# Redesigning a minibinder for an IstB-like protein

Our target is an IstB-like ATP-binding domain-containing protein from Alphaproteobacteria.

Target sequence: MLKNPTLDLLGHLGLAGMAKAFAEMEGNDDAASLSHAEWLALLLDQEATYRNDRRLADSGVIAPIIPR

Starting binder: SLPVATGAAILGLFLGEMAKRSKNHKIYSRLYNQVMAILAGVDRLSRATKIRRVKRIIKTLEEMYEKTKDKQERVKLKIAIQMARRLLRVVKND

Structure prediction before any mutation:
């Protein structure tokens, strides 16, 4: 397994969802069938989903200071 | 709702590109228009209406996946289904 500069940069920029999506598509011949726009949509979807999942987790799990 | 609008725009982008390149362009254009209608009404439409419409889009995509034999088309359909299922989760949590 070789270190990938693209993955390192995505991680450095805080784009963890894109990094995950890129890594999963690496070595997958199916990626070759996607157009530029289709690829961009896929990466954006994964990052948007990752950020939304984190927002929901942060708001629902870490707020113990308000009695119920 | 920004998360729903974002998800709808992304799914629309993907479906719109599929419509440009596929032999099944008419159905992908129809699905694109349905997604764009959700986006246009994101603040006006009820959550239940948005859920129902996204579920219908998912069902149509799944039916096409079962019928389609072309490997490249099946890959794109699988991705579109995943995007639509994620959008459904976002709508439900909105």

All structures and binding effects here are computed, and none has been tested by experiment.

## Trial 1: T68S

T68S is predicted to be binding-neutral. This binder position lies in a loop, where neither threonine nor the smaller serine keeps in touch with the target. The starting design remains our template, the best design so far.

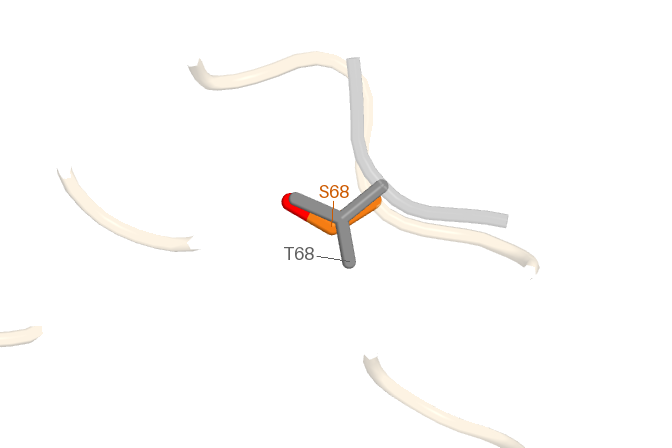
T68S is shown with the old side chain gray and the new one orange; target residues, blue in these close-ups, are too distant to appear. In every panel, a dashed line is a polar contact in that particular model; the text counts only contacts that most of the models share.

## Trial 2: P3L

With P3L in place, predicted binding stays level. Proline and leucine, early in the binder's first helix, both just graze the target's Asn52 and Arg55. We keep the proline.

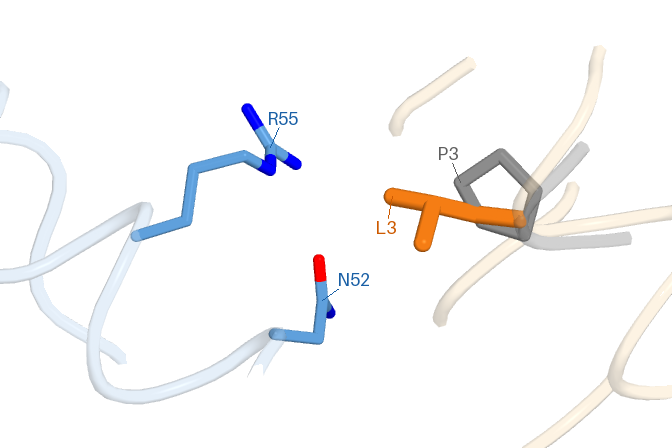
P3L is shown beside the target's Asn52 and Arg55.

## Trial 3: K76A and R86K

In this variant, the modeled bond with the target is about as strong as in the template. On the binder's fourth helix, Lys76 forms a salt bridge with the target's Glu38, and Arg86 with its Asp45. The variant cannot be placed reliably, so we can't tell what replaces those contacts. We adopt neither mutation.

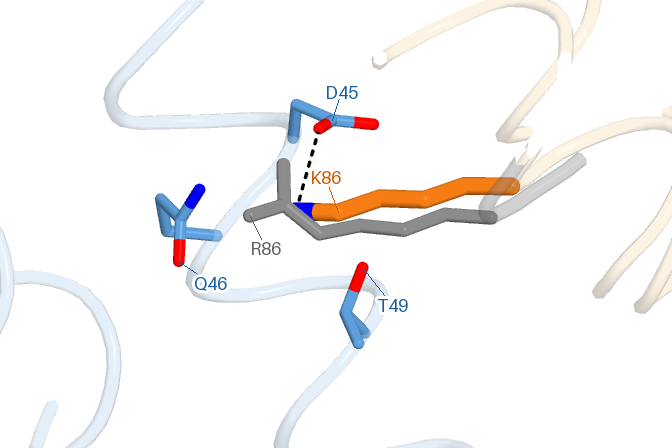
R86K is shown with the target's Asp45, Gln46 and Thr49.

## Trial 4: F14D and K71R

This pair is predicted to bind more loosely than the template. The binder's Phe14 rests against the target's Glu38 and Ala41, while Lys71 only brushes its Asp30. The new pose is uncertain, but aspartate would trade a hydrophobic surface for a negative charge near an acid. We drop both.

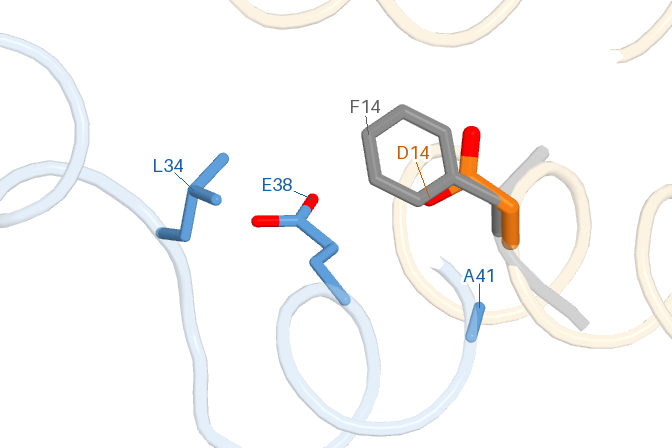
F14D is shown with the target's Leu34, Glu38 and Ala41.

## Trial 5: L13W, Q72V, V75R and M83Y

Together, these mutations are a predicted loss for binding. The binder's Leu13 and Met83 both meet the target's Ala41, while Gln72 touches its Ser33 and Val75 its Asp30. Large rings might crowd Ala41, but without a dependable pose we cannot blame any one change. The template stands.

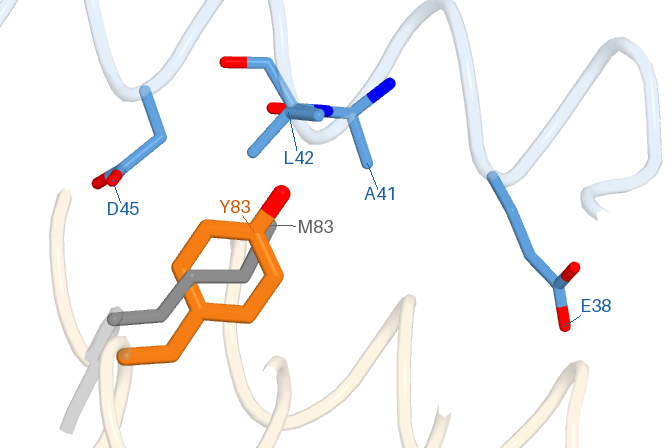
M83Y is shown with the target's Glu38, Ala41, Leu42 and Asp45.

## Trial 6: R86N

With R86N in place, predicted binding rises. The binder gives up its salt bridge to the target's Asp45, and Asn86 instead hydrogen-bonds to both Asp45 and Thr49. Elsewhere, the binder's Glu17 gains a hydrogen bond to the target's Ser35. A short amide seems to fit here better than a long, flexible cation. This becomes our template.

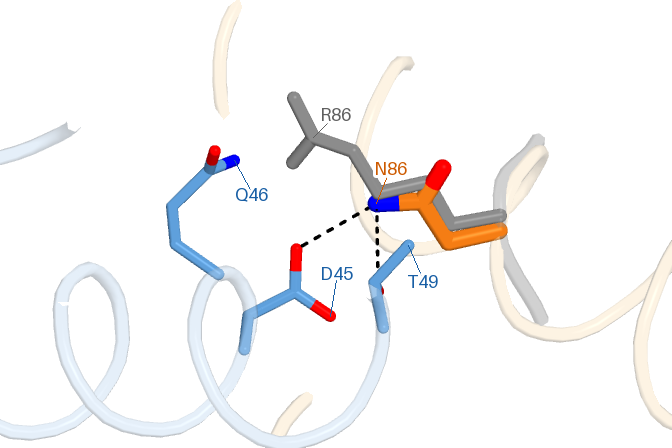
R86N is shown with the target's Asp45, Gln46 and Thr49.

## Trial 7: F14M and M18R

In this variant, the modeled bond with the target is stronger than in the template. Look at the target's Glu38: the binder's Met18 hardly reached it, whereas Arg18 forms a salt bridge. Met14 still leans on Glu38, though it loses phenylalanine's contact with the target's Ala41.

The binder's Leu13 also reaches the target's Leu40, and Lys76 hydrogen-bonds to the backbone of its Ser33. Against that, the binder's Arg21 leaves the target's Ser35, and Glu17 sits close to the like-charged Glu38. The new salt bridge plausibly helps, but credit belongs to the pair, and we carry both forward.

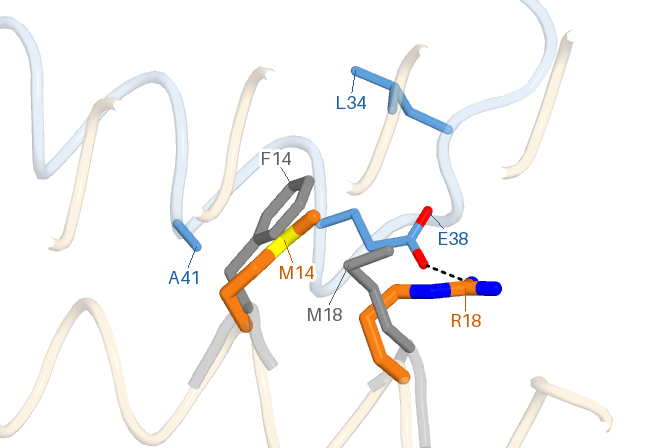
F14M and M18R are shown with the target's Leu34, Glu38 and Ala41.

## Trial 8: M14Q, I79H, M83F and N86D

This combination is predicted to bind far more loosely, and its pose is unresolved. Polar groups replace the binder's Met14 and Ile79, which lay against the target's Glu38 and Leu34. A rigid ring replaces Met83, and Asp86 would face the target's Asp45, inviting repulsion. Any of these could contribute, and we keep none.

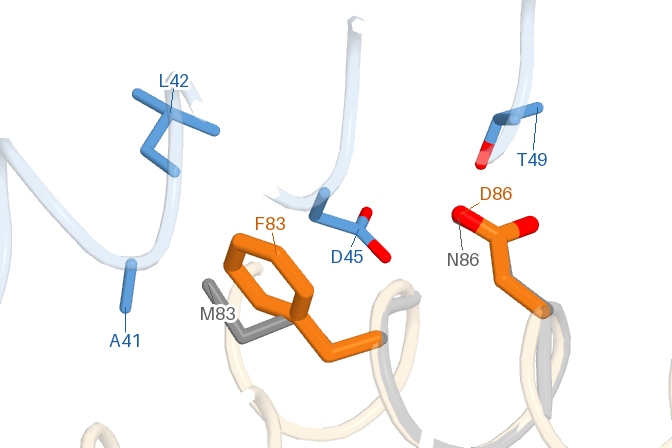
M83F and N86D are laid onto the earlier design's pose, with the target's Ala41, Leu42, Asp45 and Thr49.

## Trial 9: N86K

N86K is a large predicted loss for binding. The binder's Lys86 makes a salt bridge with the target's Asp45, but asparagine's hydrogen bonds to Asp45 and Thr49 disappear, as does the bridge from the binder's Arg89 to the target's Asp53. Lysine looked harmless in trial 3, but there it replaced arginine. Opposite charge apparently cannot substitute for the amide's fit, so Asn86 stays.

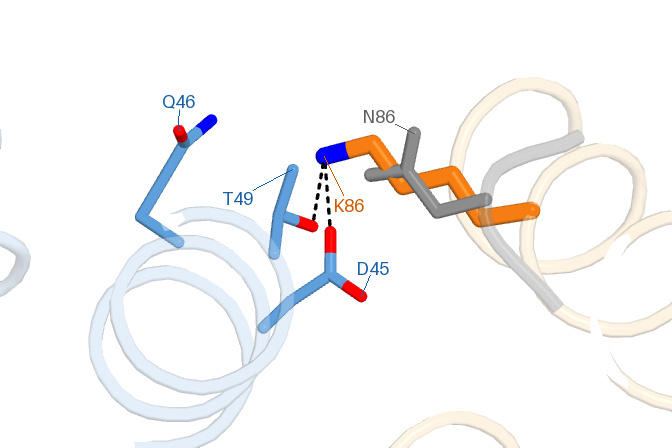
N86K is shown with the target's Asp45, Gln46 and Thr49.

## Trial 10: E17S and M83N

With these mutations in place, predicted binding falls sharply. The binder's Glu17 hydrogen-bonded to the target's Ser35 and lay along its Ala37 and Glu38, while Met83 covered the target's Ala41, Leu42 and Asp45. Shorter polar residues may leave both patches poorly filled, though no trustworthy pose confirms it. We discard both.

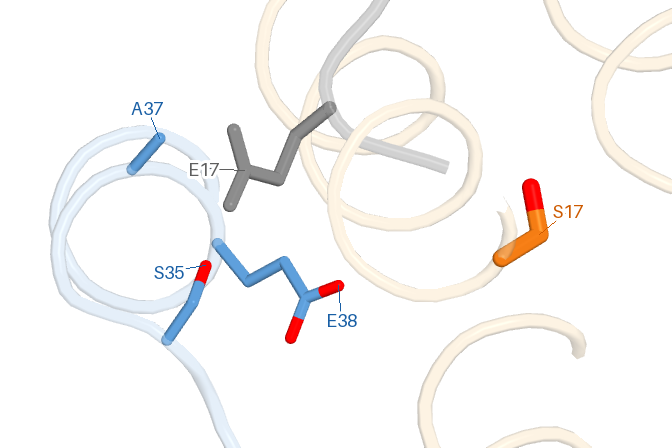
E17S is laid onto the earlier design's pose, with the target's Ser35, Ala37 and Glu38.

## Trial 11: I10E

In the I10E variant, the modeled bond with the target is far weaker than in the template. The binder's Ile10 nestles against the target's Ala41, Leu44 and Asp45. We get no clear placement, but glutamate would presumably push a charge against hydrophobic residues and next to another acid. Ile10 stays.

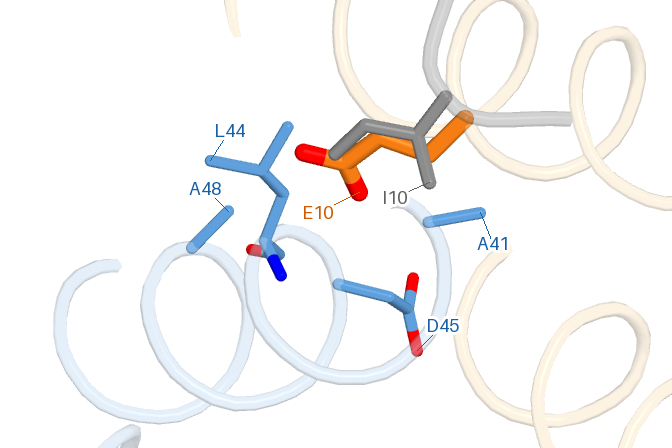
I10E is shown with the target's Ala41, Leu44, Asp45 and Ala48.

## Trial 12: Q72K, M83I, R89Y and V90A

This set is predicted to bind more tightly than the template. The binder's Tyr89 replaces a salt bridge to the target's Asp53 with a hydrogen bond, and also rests on its Leu56, so one side chain serves polar and hydrophobic neighbors. Ile83 holds the target's Ala41 and Asp45, while its Leu42 now meets the binder's Ile79.

The binder's Lys72 and Ala90 largely repeat their predecessors' contacts. Its Pro3 and Met14 gain packing with the target's Asn52 and Ala41, respectively, while Lys76 loses some. We can't separate the mutations' effects, and all four enter the template.

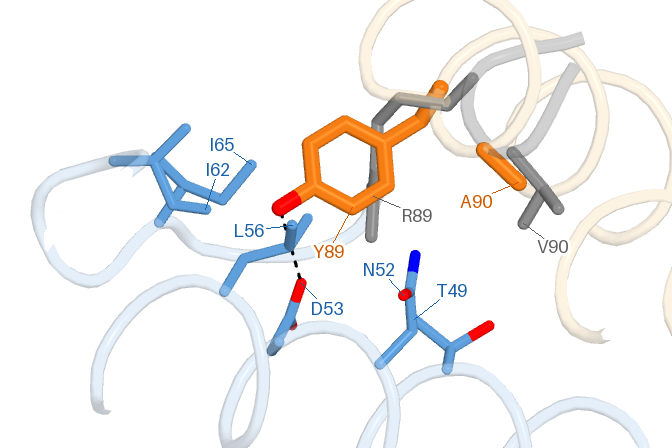
R89Y and V90A are shown with the target's Thr49, Asn52, Asp53, Leu56, Ile62 and Ile65.

## Trial 13: L2M and A9R

L2M with A9R is a predicted gain for binding. Neither position, both in the binder's first helix, has a lasting contact with the target before or after, so the contacts don't explain this result. We carry both forward.

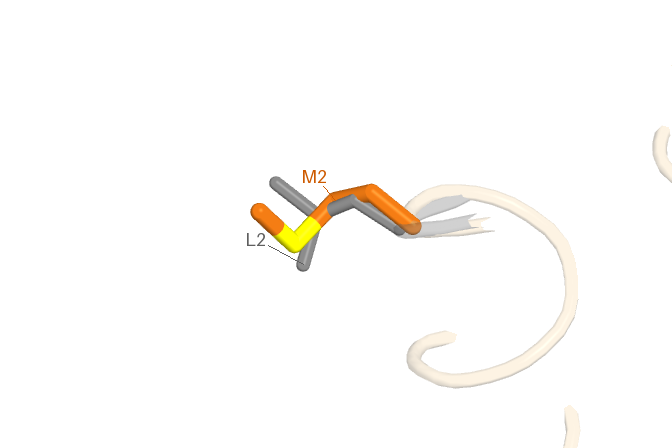
L2M is shown with no target residue near enough to draw.

## Trial 14: R21E, I79F, N86Q and A90R

With these in place, predicted binding falls steeply. The binder's Arg90 bonds to the target's Asp45 and Thr49, and Phe79 extends to its Asp30, while Glu21 makes no steady contact. But Gln86 keeps only the target's Thr49, the binder's Leu13 leaves the target's Leu40 and Ala41, and Lys71 loses the salt bridge it makes in the template with the target's Asp30. The new contacts may come at the expense of overall fit. We keep the template.

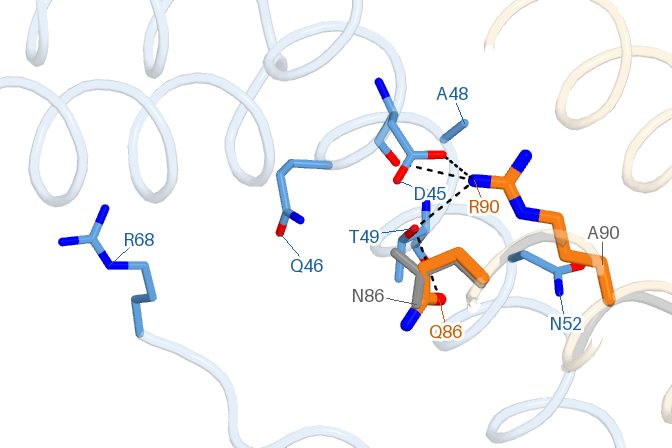
N86Q and A90R are shown with the target's Asp45, Gln46, Ala48, Thr49, Asn52 and Arg68.

## Trial 15: V75R and N86R

In this variant, the modeled bond with the target is much weaker than in the template. The binder's Val75 and Asn86 lay against the target's Asp30 and Asp45, so arginines would offer complementary charge, yet no convincing pose emerges. This fits the earlier preference for Asn86, although V75R may contribute too. Neither is kept.

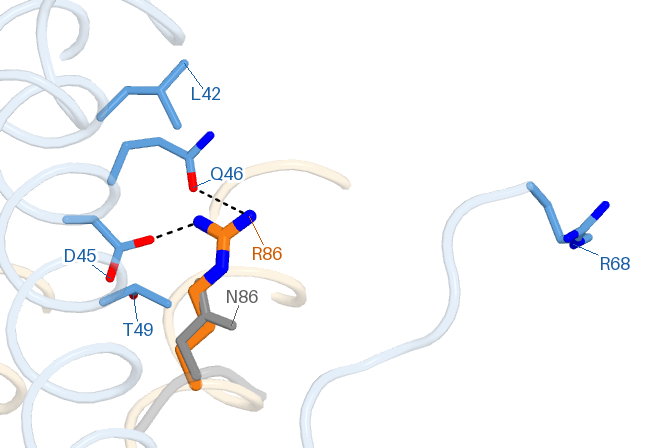
N86R is shown with the target's Leu42, Asp45, Gln46, Thr49 and Arg68.

## Trial 16: P3L, I10F, K71R and I83R

This combination is predicted to bind far more loosely. The binder's Pro3 touched the target's Asn52, Lys71 paired with its Asp30, and both isoleucines met its Ala41 and Asp45. A ring and a long cation might overcrowd that shared patch, but the pose is too uncertain to say. We adopt none of them.

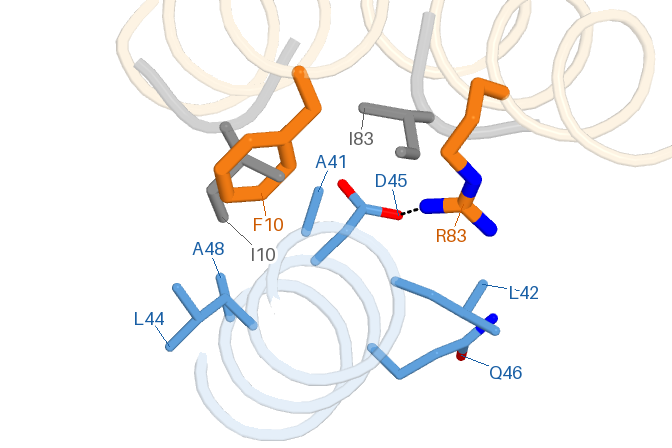
I10F and I83R are shown with the target's Ala41, Leu42, Leu44, Asp45, Gln46 and Ala48.

## What this target wants

The best design comes from trial 13 and carries L2M, A9R, F14M, M18R, Q72K, M83I, R86N, R89Y and V90A. Its interface is modeled with confidence, and its predicted binding is far better than the starting design's.

Final binder: SMPVATGARILGLMLGERAKRSKNHKIYSRLYNQVMAILAGVDRLSRATKIRRVKRIIKTLEEMYEKTKDKKERVKLKIAIQIARNLLYAVKND

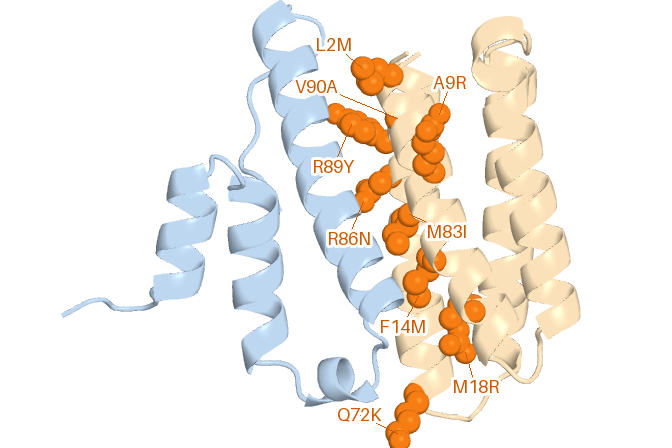
The final complex shows the target in pale blue, the binder in pale orange, and side chains that differ from the start as orange spheres.

The predictions favor aliphatic or methionine side chains at binder positions 10, 13, 14, 79 and 83, covering the target's Leu34, Leu40, Ala41, Leu42 and Leu44. Beside that core, they favor a short amide, Asn86, against the target's Asp45 and Thr49.

Around the edges, the favored design pairs Arg18 and Lys76 with the target's Glu38, and Lys71 with its Asp30. The binder's Glu17 hydrogen-bonds to the target's Ser35, and Tyr89 spans its Asp53 and Leu56. These roles are less certain, since none was tested alone.

The clearest things to avoid are glutamate at binder position 10 and lysine in place of Asn86. Variants bringing polar residues or new rings into the core also fare poorly, though mostly in combinations. Acidic as this surface is, the predictions favor a close fit over simply adding positive charge.